# Mutating a nanobody against an acyl carrier protein

The target is the acyl carrier protein from Azohydromonas lata.

Target sequence: MSSAGMQSCGHNEDGVEAGVEEIFREVLMAPALTLEPQMVTGDHERWDSMANVEILLACEARWGIEFRFAEIDAIRSVGDLVRAIRMARSRR

Starting nanobody, numbered sequentially along the chain: QVQLQESGGGLVQAGGSLRLSCAASGRTISDDIVGWFRQAPGKEREFVAAVDGSRDRRYNADSVKGRFTISRDNAKNTVSLQMNSLKPEDTAVYYCAAVERRVYGKGSEDYWGQGTQVTVSS

Predicted structure:
Amino acid sequence: MSSAGMQSCGHNEDGVEAGVEEIFREVLMAPALTLEPQMVTGDHERWDSMANVEILLACEARWGIEFRFAEIDAIRSVGDLVRAIRMARSRR
Amino acid sequence: QVQLQESGGGLVQAGGSLRLSCAASGRTISDDIVGWFRQAPGKEREFVAAVDGSRDRRYNADSVKGRFTISRDNAKNTVSLQMNSLKPEDTAVYYCAAVERRVYGKGSEDYWGQGTQVTVSS
């Protein structure tokens, strides 16, 4: 059963969102954390600038990708990160 | 107790170079993630460069790509930032930070230095 009127580029079931949530839970030491796409650095008390770098590196390792420098600067939200992962996966 | 000490800041003309160093004491940081961040007056702290010591993966922010190079010297327990072709926009307090790489499933703990001022005159 597909979502009514929604076609989010066919990527919702690719495991990226779940994997990112797992990474956030580990890095922020928050096992009950539920991510929302609009969340940004600072929305969680442990999500500071260094945790953000750790999250990005963990994502690269998880999916075997490397973010471009411009992508790193443009990632502000969880939604941005998920999109950047999908873009990087598609070009490898 | 881990302590990070930045050094190498100062005043430099646009187009010049500086080399910042981040010396760690209290633990070996060779496998840690170490990053450089900067904060200009009235602005949010922003990422500059980082290295993941465990797999030698390096990042630079797009704004400093090609101009700044992060490096490690494990024998001296330091991480350095070579800053070339400096611009007035690079004026900021520069901080280094390290996070202990997870070993045996343990969480990470981050450490920050007190910062060093870099001022680039036009």

All structures and binding outcomes here are computational predictions, and none has been measured.

## CDR2, CDR3 and the target's acidic residues

The first variant is Y59R+G107L. In the starting design, our initial incumbent, Tyr59 of CDR2 lies against target Leu56, Leu57, Glu60 and Ile72 and hydrogen-bonds to Glu60. Gly107 of CDR3 just grazes target Met29.

When the pair is modeled, the complex is destabilized. No reliable pose emerges, so the new contacts are unknown. Arginine might look like a partner for Glu60, but its charge may be unwelcome among the surrounding aliphatic side chains.

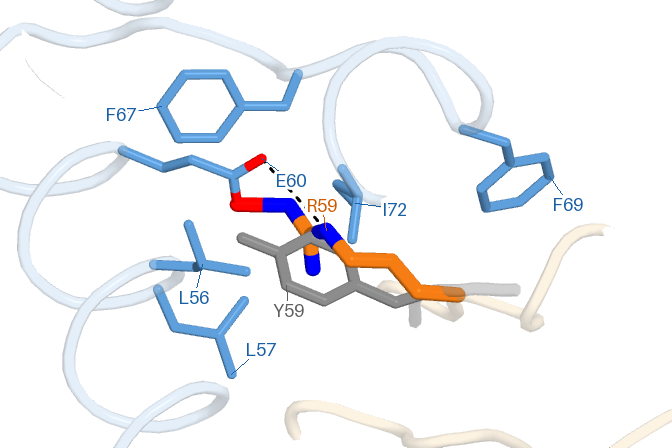
Y59R beside target Leu56, Leu57, Glu60 and Ile72, with the old side chain gray, the new one orange and the target's residues blue. Throughout, dashed lines are the polar contacts of just the one model drawn; the discussion ignores those that don't recur across predictions.

Next comes I33V+R57K. Ile33 of CDR1 rests on target Met50 and Leu57, while Arg57 of CDR2 forms a salt bridge with target Glu60 and leans on Glu66. As a result of these mutations, predicted affinity decreases. The pose is uncertain, though both replacements are shorter and could simply lack reach.

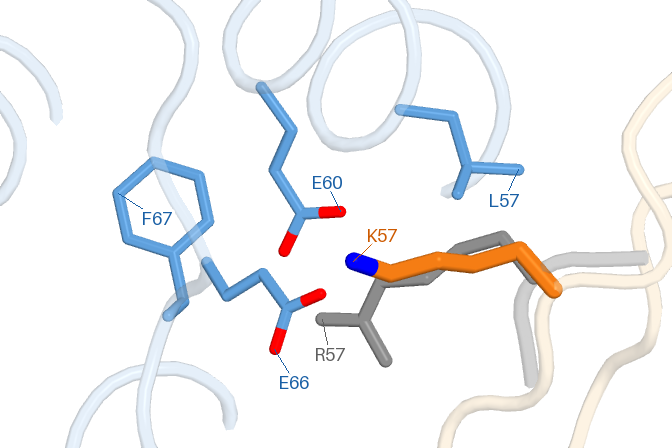
R57K laid onto the earlier design's pose, near target Leu57, Glu60, Glu66 and Phe67.

R55W+S108Y replaces a CDR2 arginine that pairs with target Glu60 and hydrogen-bonds to the backbone of target Leu57, along with a CDR3 serine that brushes target Met29. The change is predicted to hurt binding. There is no dependable pose to inspect, but tryptophan cannot preserve the salt bridge.

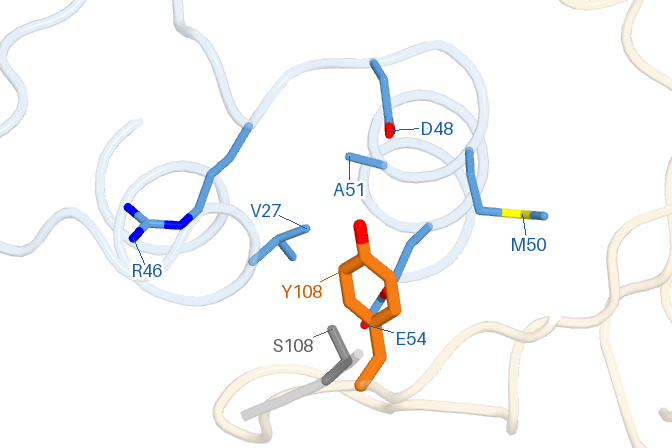
S108Y with target Val27, Arg46, Asp48, Met50, Ala51 and Glu54.

R55H+S108K alters the same two residues and so puts the same contacts in play. With this pair, modeled affinity toward the target is lost, again without a trustworthy pose. Histidine is short and mostly uncharged, so losing Arg55 could explain both results, although neither variant separates it from position 108.

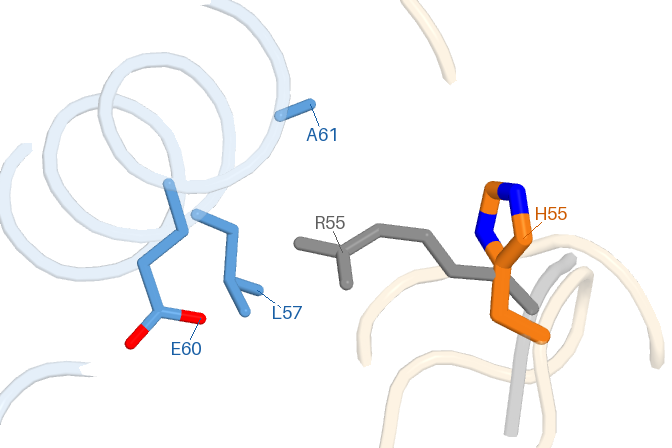
R55H laid onto the earlier design's pose, near target Leu57, Glu60 and Ala61.

G107Y+D110R lies entirely in CDR3. Gly107 offers target Met29 almost no surface, and Asp110 sits near the likewise negative target Asp48. Adding these mutations to the binder should make binding tighter, according to the prediction, and the variant becomes the incumbent.

Tyr107 now rests on Met29. Arg110 forms salt bridges with target Asp48 and Glu54, touches Ala51 and hydrogen-bonds to the backbone of Val27, though it also approaches the target's positive Arg46. Turning repulsion into attraction probably helps, as may the new aromatic surface, but their shares cannot be separated.

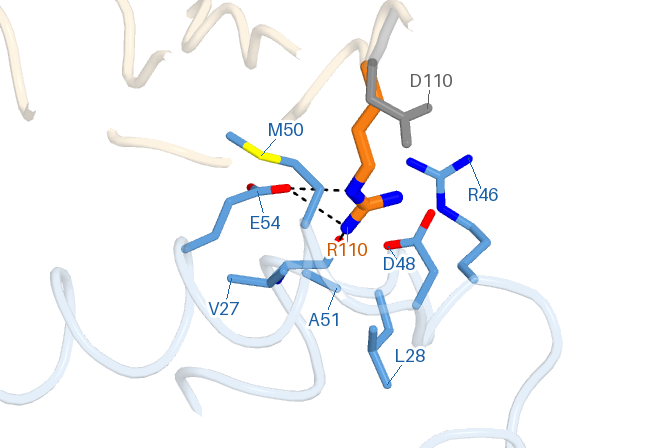
D110R among target Val27, Arg46, Asp48, Ala51 and Glu54.

On that background comes V99P+Y107W. Binder Val99 contacts target Met50 and Glu54, and Tyr107 covers target Met29. When this variant is modeled, the complex is destabilized and its geometry becomes uncertain. Proline may distort the base of CDR3, or tryptophan may be too bulky for the site.

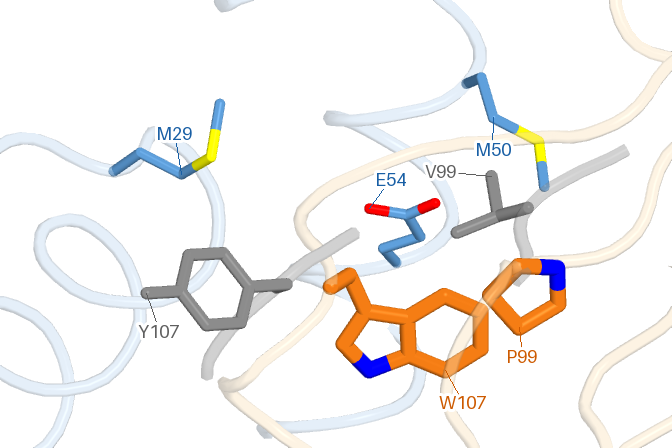
V99P+Y107W with target Met29, Met50 and Glu54.

Y59L+K106R changes the tyrosine that contacts target Leu56, Leu57 and Ile72 and hydrogen-bonds to Glu60, plus a CDR3 lysine that scarcely reaches target Glu26. As a result, predicted affinity increases greatly, and both mutations are carried forward.

Leu59 sits against target Leu57, Arg106 finds no lasting partner, and binder Arg110 loses its hydrogen bond to target Val27. These contacts do not explain so large a gain. One possibility is that a compact hydrophobic side chain lets the two surfaces settle together more comfortably.

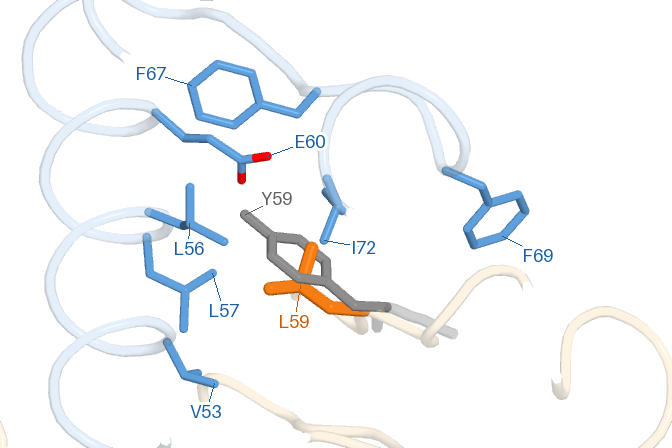
Y59L with target Val53, Leu56, Leu57, Glu60 and Ile72.

In E100R+S108N, binder Glu100 starts with no consistent target contact and Ser108 with only a glancing one at target Met29. The computed binding call is a gain, making this the new incumbent.

Asn108 hydrogen-bonds to target Glu54. Binder Arg110 recovers its bond to the target's Val27 backbone while giving up the salt bridge with Asp48. Arg100 has no steady contact either, but reversing its charge could suit this acidic surface from a distance.

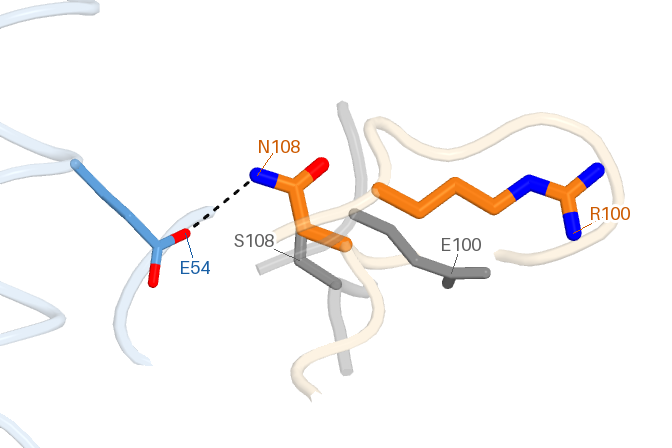
E100R+S108N with target Glu54.

## The central hydrophobic patch and its flanks

I33V+R57K now returns on the updated background. Here binder Ile33 contacts target Met50, Glu54 and Leu57. Binder Arg57 pairs with target Glu60, lies along Glu66 and hydrogen-bonds to the backbone of Phe67. The change is predicted to hurt binding badly.

Val33 keeps Met50 and Leu57 but no longer reaches Glu54. Lys57 forms salt bridges with both Glu60 and Glu66, yet lacks the backbone bond. This suggests that conserving charge and hydrophobicity is not enough when shape and hydrogen-bond geometry change.

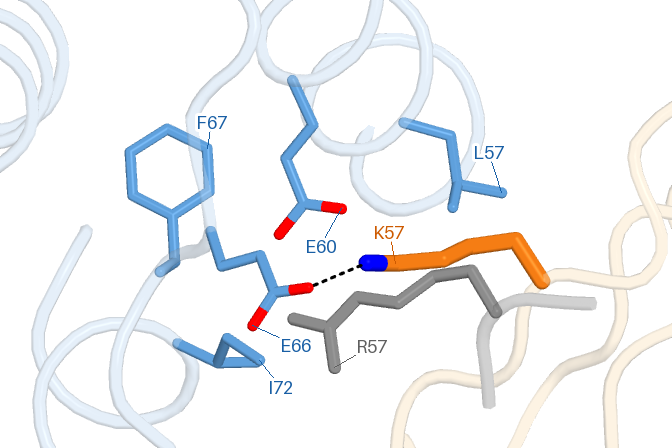
R57K with target Leu57, Glu60, Glu66, Phe67 and Ile72.

D52N+Y107I involves Asp52 of CDR2, which touches target Leu57, and Tyr107 of CDR3, which now spans target Glu26 and Met29. A great deal of predicted affinity is lost as a result. Asn52 still touches Leu57, whereas Ile107 has no persistent contact. The missing ring is the more visible suspect, although removing the charge at position 52 could also matter.

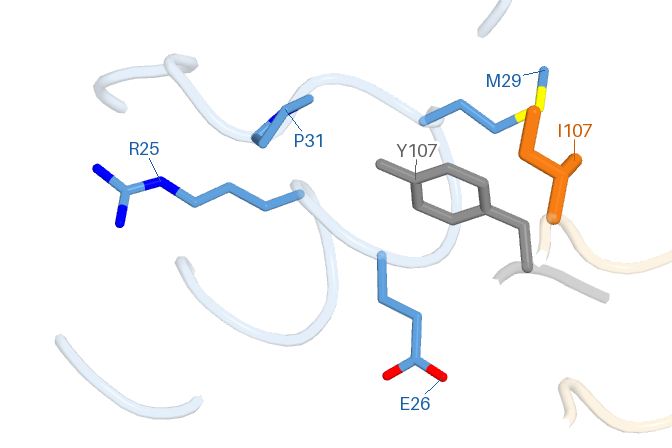
Y107I with target Arg25, Glu26, Met29 and Pro31.

R57H+N108Y replaces the binder arginine that engages target Glu60, Glu66 and Phe67, and the asparagine bonded to target Glu54. Adding these mutations is expected to make binding much weaker.

His57 hydrogen-bonds to Glu66 but lets go of Glu60 and Phe67. Tyr108 trades the Glu54 bond for contact with target Glu26 and Val27. Binder Arg55 and Leu59 pick up target Ala61 and Leu56, respectively, but the added packing apparently cannot replace the lost polar interactions.

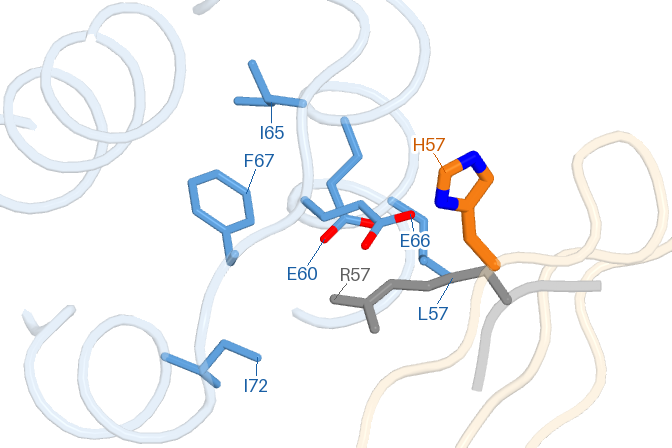
R57H with target Glu60, Ile65, Glu66 and Phe67.

I33D+L59R puts charges at two aliphatic binder positions. Ile33 lies on target Met50, Glu54 and Leu57, and Leu59 on target Leu57 and Ile72. The predicted binding call is a large loss, with no credible pose. Burying charges against this largely nonpolar patch is probably costly, which would also fit the earlier variant containing Y59R.

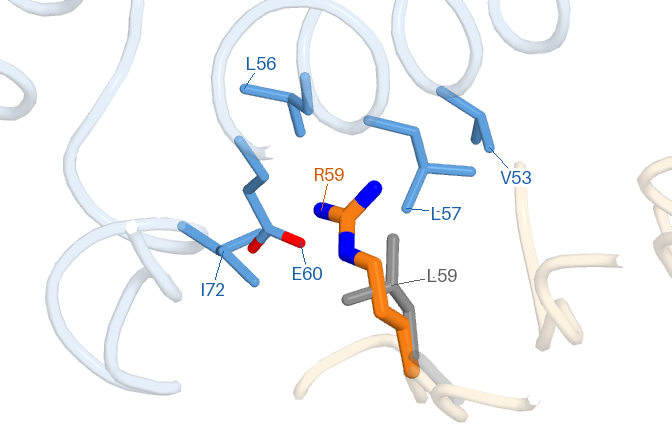
L59R laid onto the earlier design's pose, near target Val53, Leu56, Leu57, Glu60 and Ile72.

## Around target Glu54 and Glu60

R57T+R110S exchanges two binder arginines for small hydroxyl side chains. Arg57 bonds to target Glu60 and the Phe67 backbone, and Arg110 to target Glu54 and the Val27 backbone. When the pair is modeled, the complex is strongly destabilized.

Thr57 only skims target Leu57, and Ser110 hardly reaches target Met50. Binder Arg55 also loses its Glu60 salt bridge, and binder Trp112 comes off Met50. New contacts from binder Arg55, Leu59 and Arg102 to target Ala61, Leu56 and the Val27 backbone, respectively, do not compensate. The two arginines may help hold their neighbors in position.

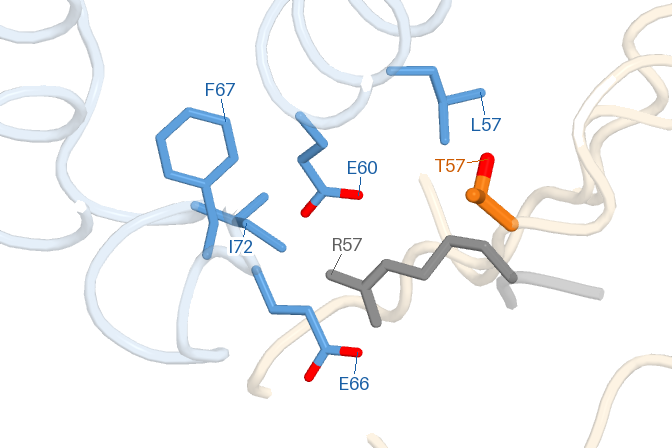
R57T with target Leu57, Glu60, Glu66 and Phe67.

R58K+L59Y changes binder Arg58, which has no regular target partner, and restores tyrosine where Leu59 meets target Leu57 and Ile72. As a result, computed affinity decreases.

Lys58 remains unengaged, while Tyr59 keeps both hydrophobic contacts and regains its hydrogen bond to target Glu60. Binder Arg102 and Arg110 gain salt bridges with target Glu26 and Asp48, respectively, though Arg110 loses its bond to Val27. The richer contacts do not account for the outcome. Together with Y59L+K106R, the result points to leucine fitting better here, although each comparison includes a second mutation.

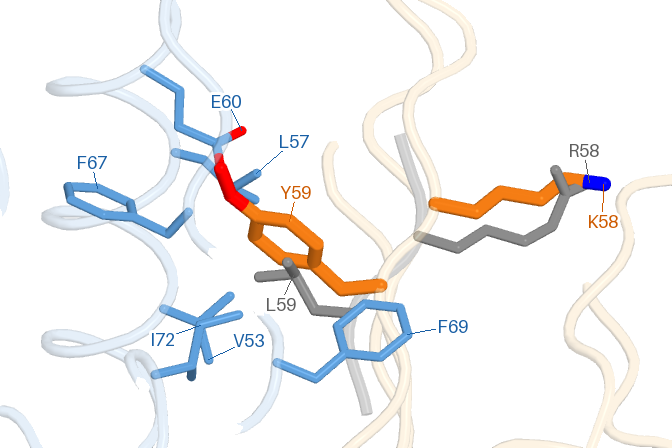
R58K+L59Y with target Val53, Leu57, Glu60 and Ile72.

I33D+Y107N makes two binder residues more polar: Ile33, over target Met50, Glu54 and Leu57, and Tyr107, over target Glu26 and Met29. The change hurts predicted binding severely.

Asp33 loses Met50 and places its negative charge beside Glu54, which also loses its hydrogen bond from binder Asn108. Asn107 retains only Met29. Charge repulsion and reduced packing probably both contribute.

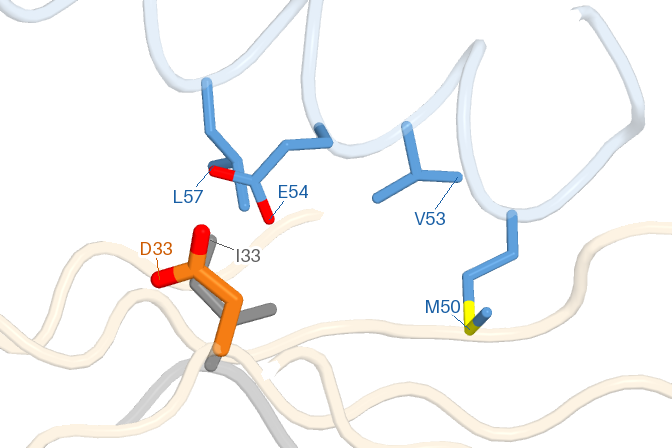
I33D with target Met50, Val53, Glu54 and Leu57.

R57I+Y107V puts branched aliphatic residues in place of the arginine at target Glu60, Glu66 and Phe67 and the tyrosine at target Glu26 and Met29. Much of the modeled affinity is lost, and the pose is too uncertain to read. Isoleucine cannot make arginine's polar bonds and valine offers less surface than tyrosine, so either could be responsible.

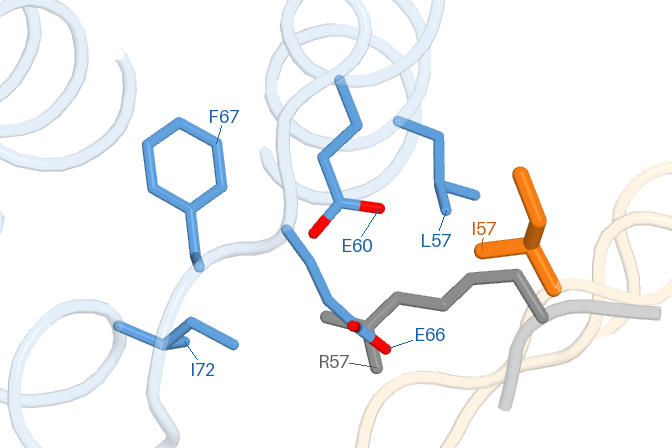
R57I with target Leu57, Glu60, Glu66, Phe67 and Ile72.

## The interface as a whole

The best design overall carries Y59L+E100R+K106R+G107Y+S108N+D110R. It is predicted to bind far better than the starting nanobody, with moderate confidence in the modeled interface.

Final sequence: QVQLQESGGGLVQAGGSLRLSCAASGRTISDDIVGWFRQAPGKEREFVAAVDGSRDRRLNADSVKGRFTISRDNAKNTVSLQMNSLKPEDTAVYYCAAVRRRVYGRYNERYWGQGTQVTVSS

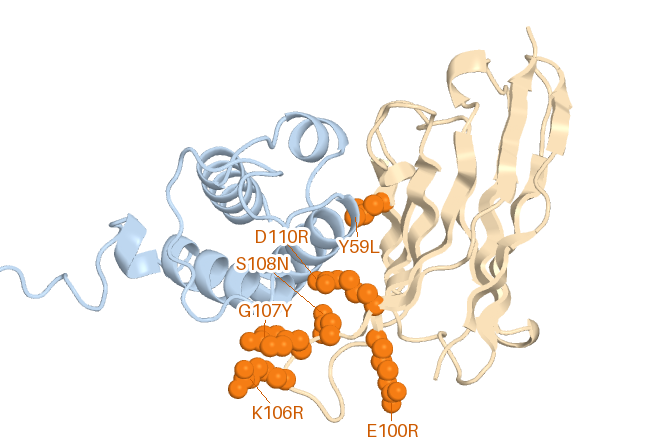
The whole final complex, with the target pale blue, the binder pale orange and the side chains that differ from the start as orange spheres.

The predictions favor a binder that covers the target's helical Met50, Val53 and Leu57 patch with nonpolar side chains. Binder Ile33, Leu59 and Val99 do this, supported by framework Phe37, Phe47 and Trp112, which were never varied. Leucine appears preferable to tyrosine at position 59, even at the cost of a hydrogen bond.

Around that patch, they favor arginine at binder positions 55, 57 and 110, where each combines a salt bridge to target Glu60 or Glu54 with a hydrogen bond to the target backbone. Binder Asn108 adds a bond to Glu54, and Tyr107 supplies a flat surface for target Glu26 and Met29.

Because every mutation came with a partner, these individual preferences remain inferences. With that limit, the predictions argue against charges at binder positions 33 and 59, proline at 99, swapping Tyr107 for smaller residues or tryptophan, and replacing those three arginines, even with a residue as similar as lysine at position 57.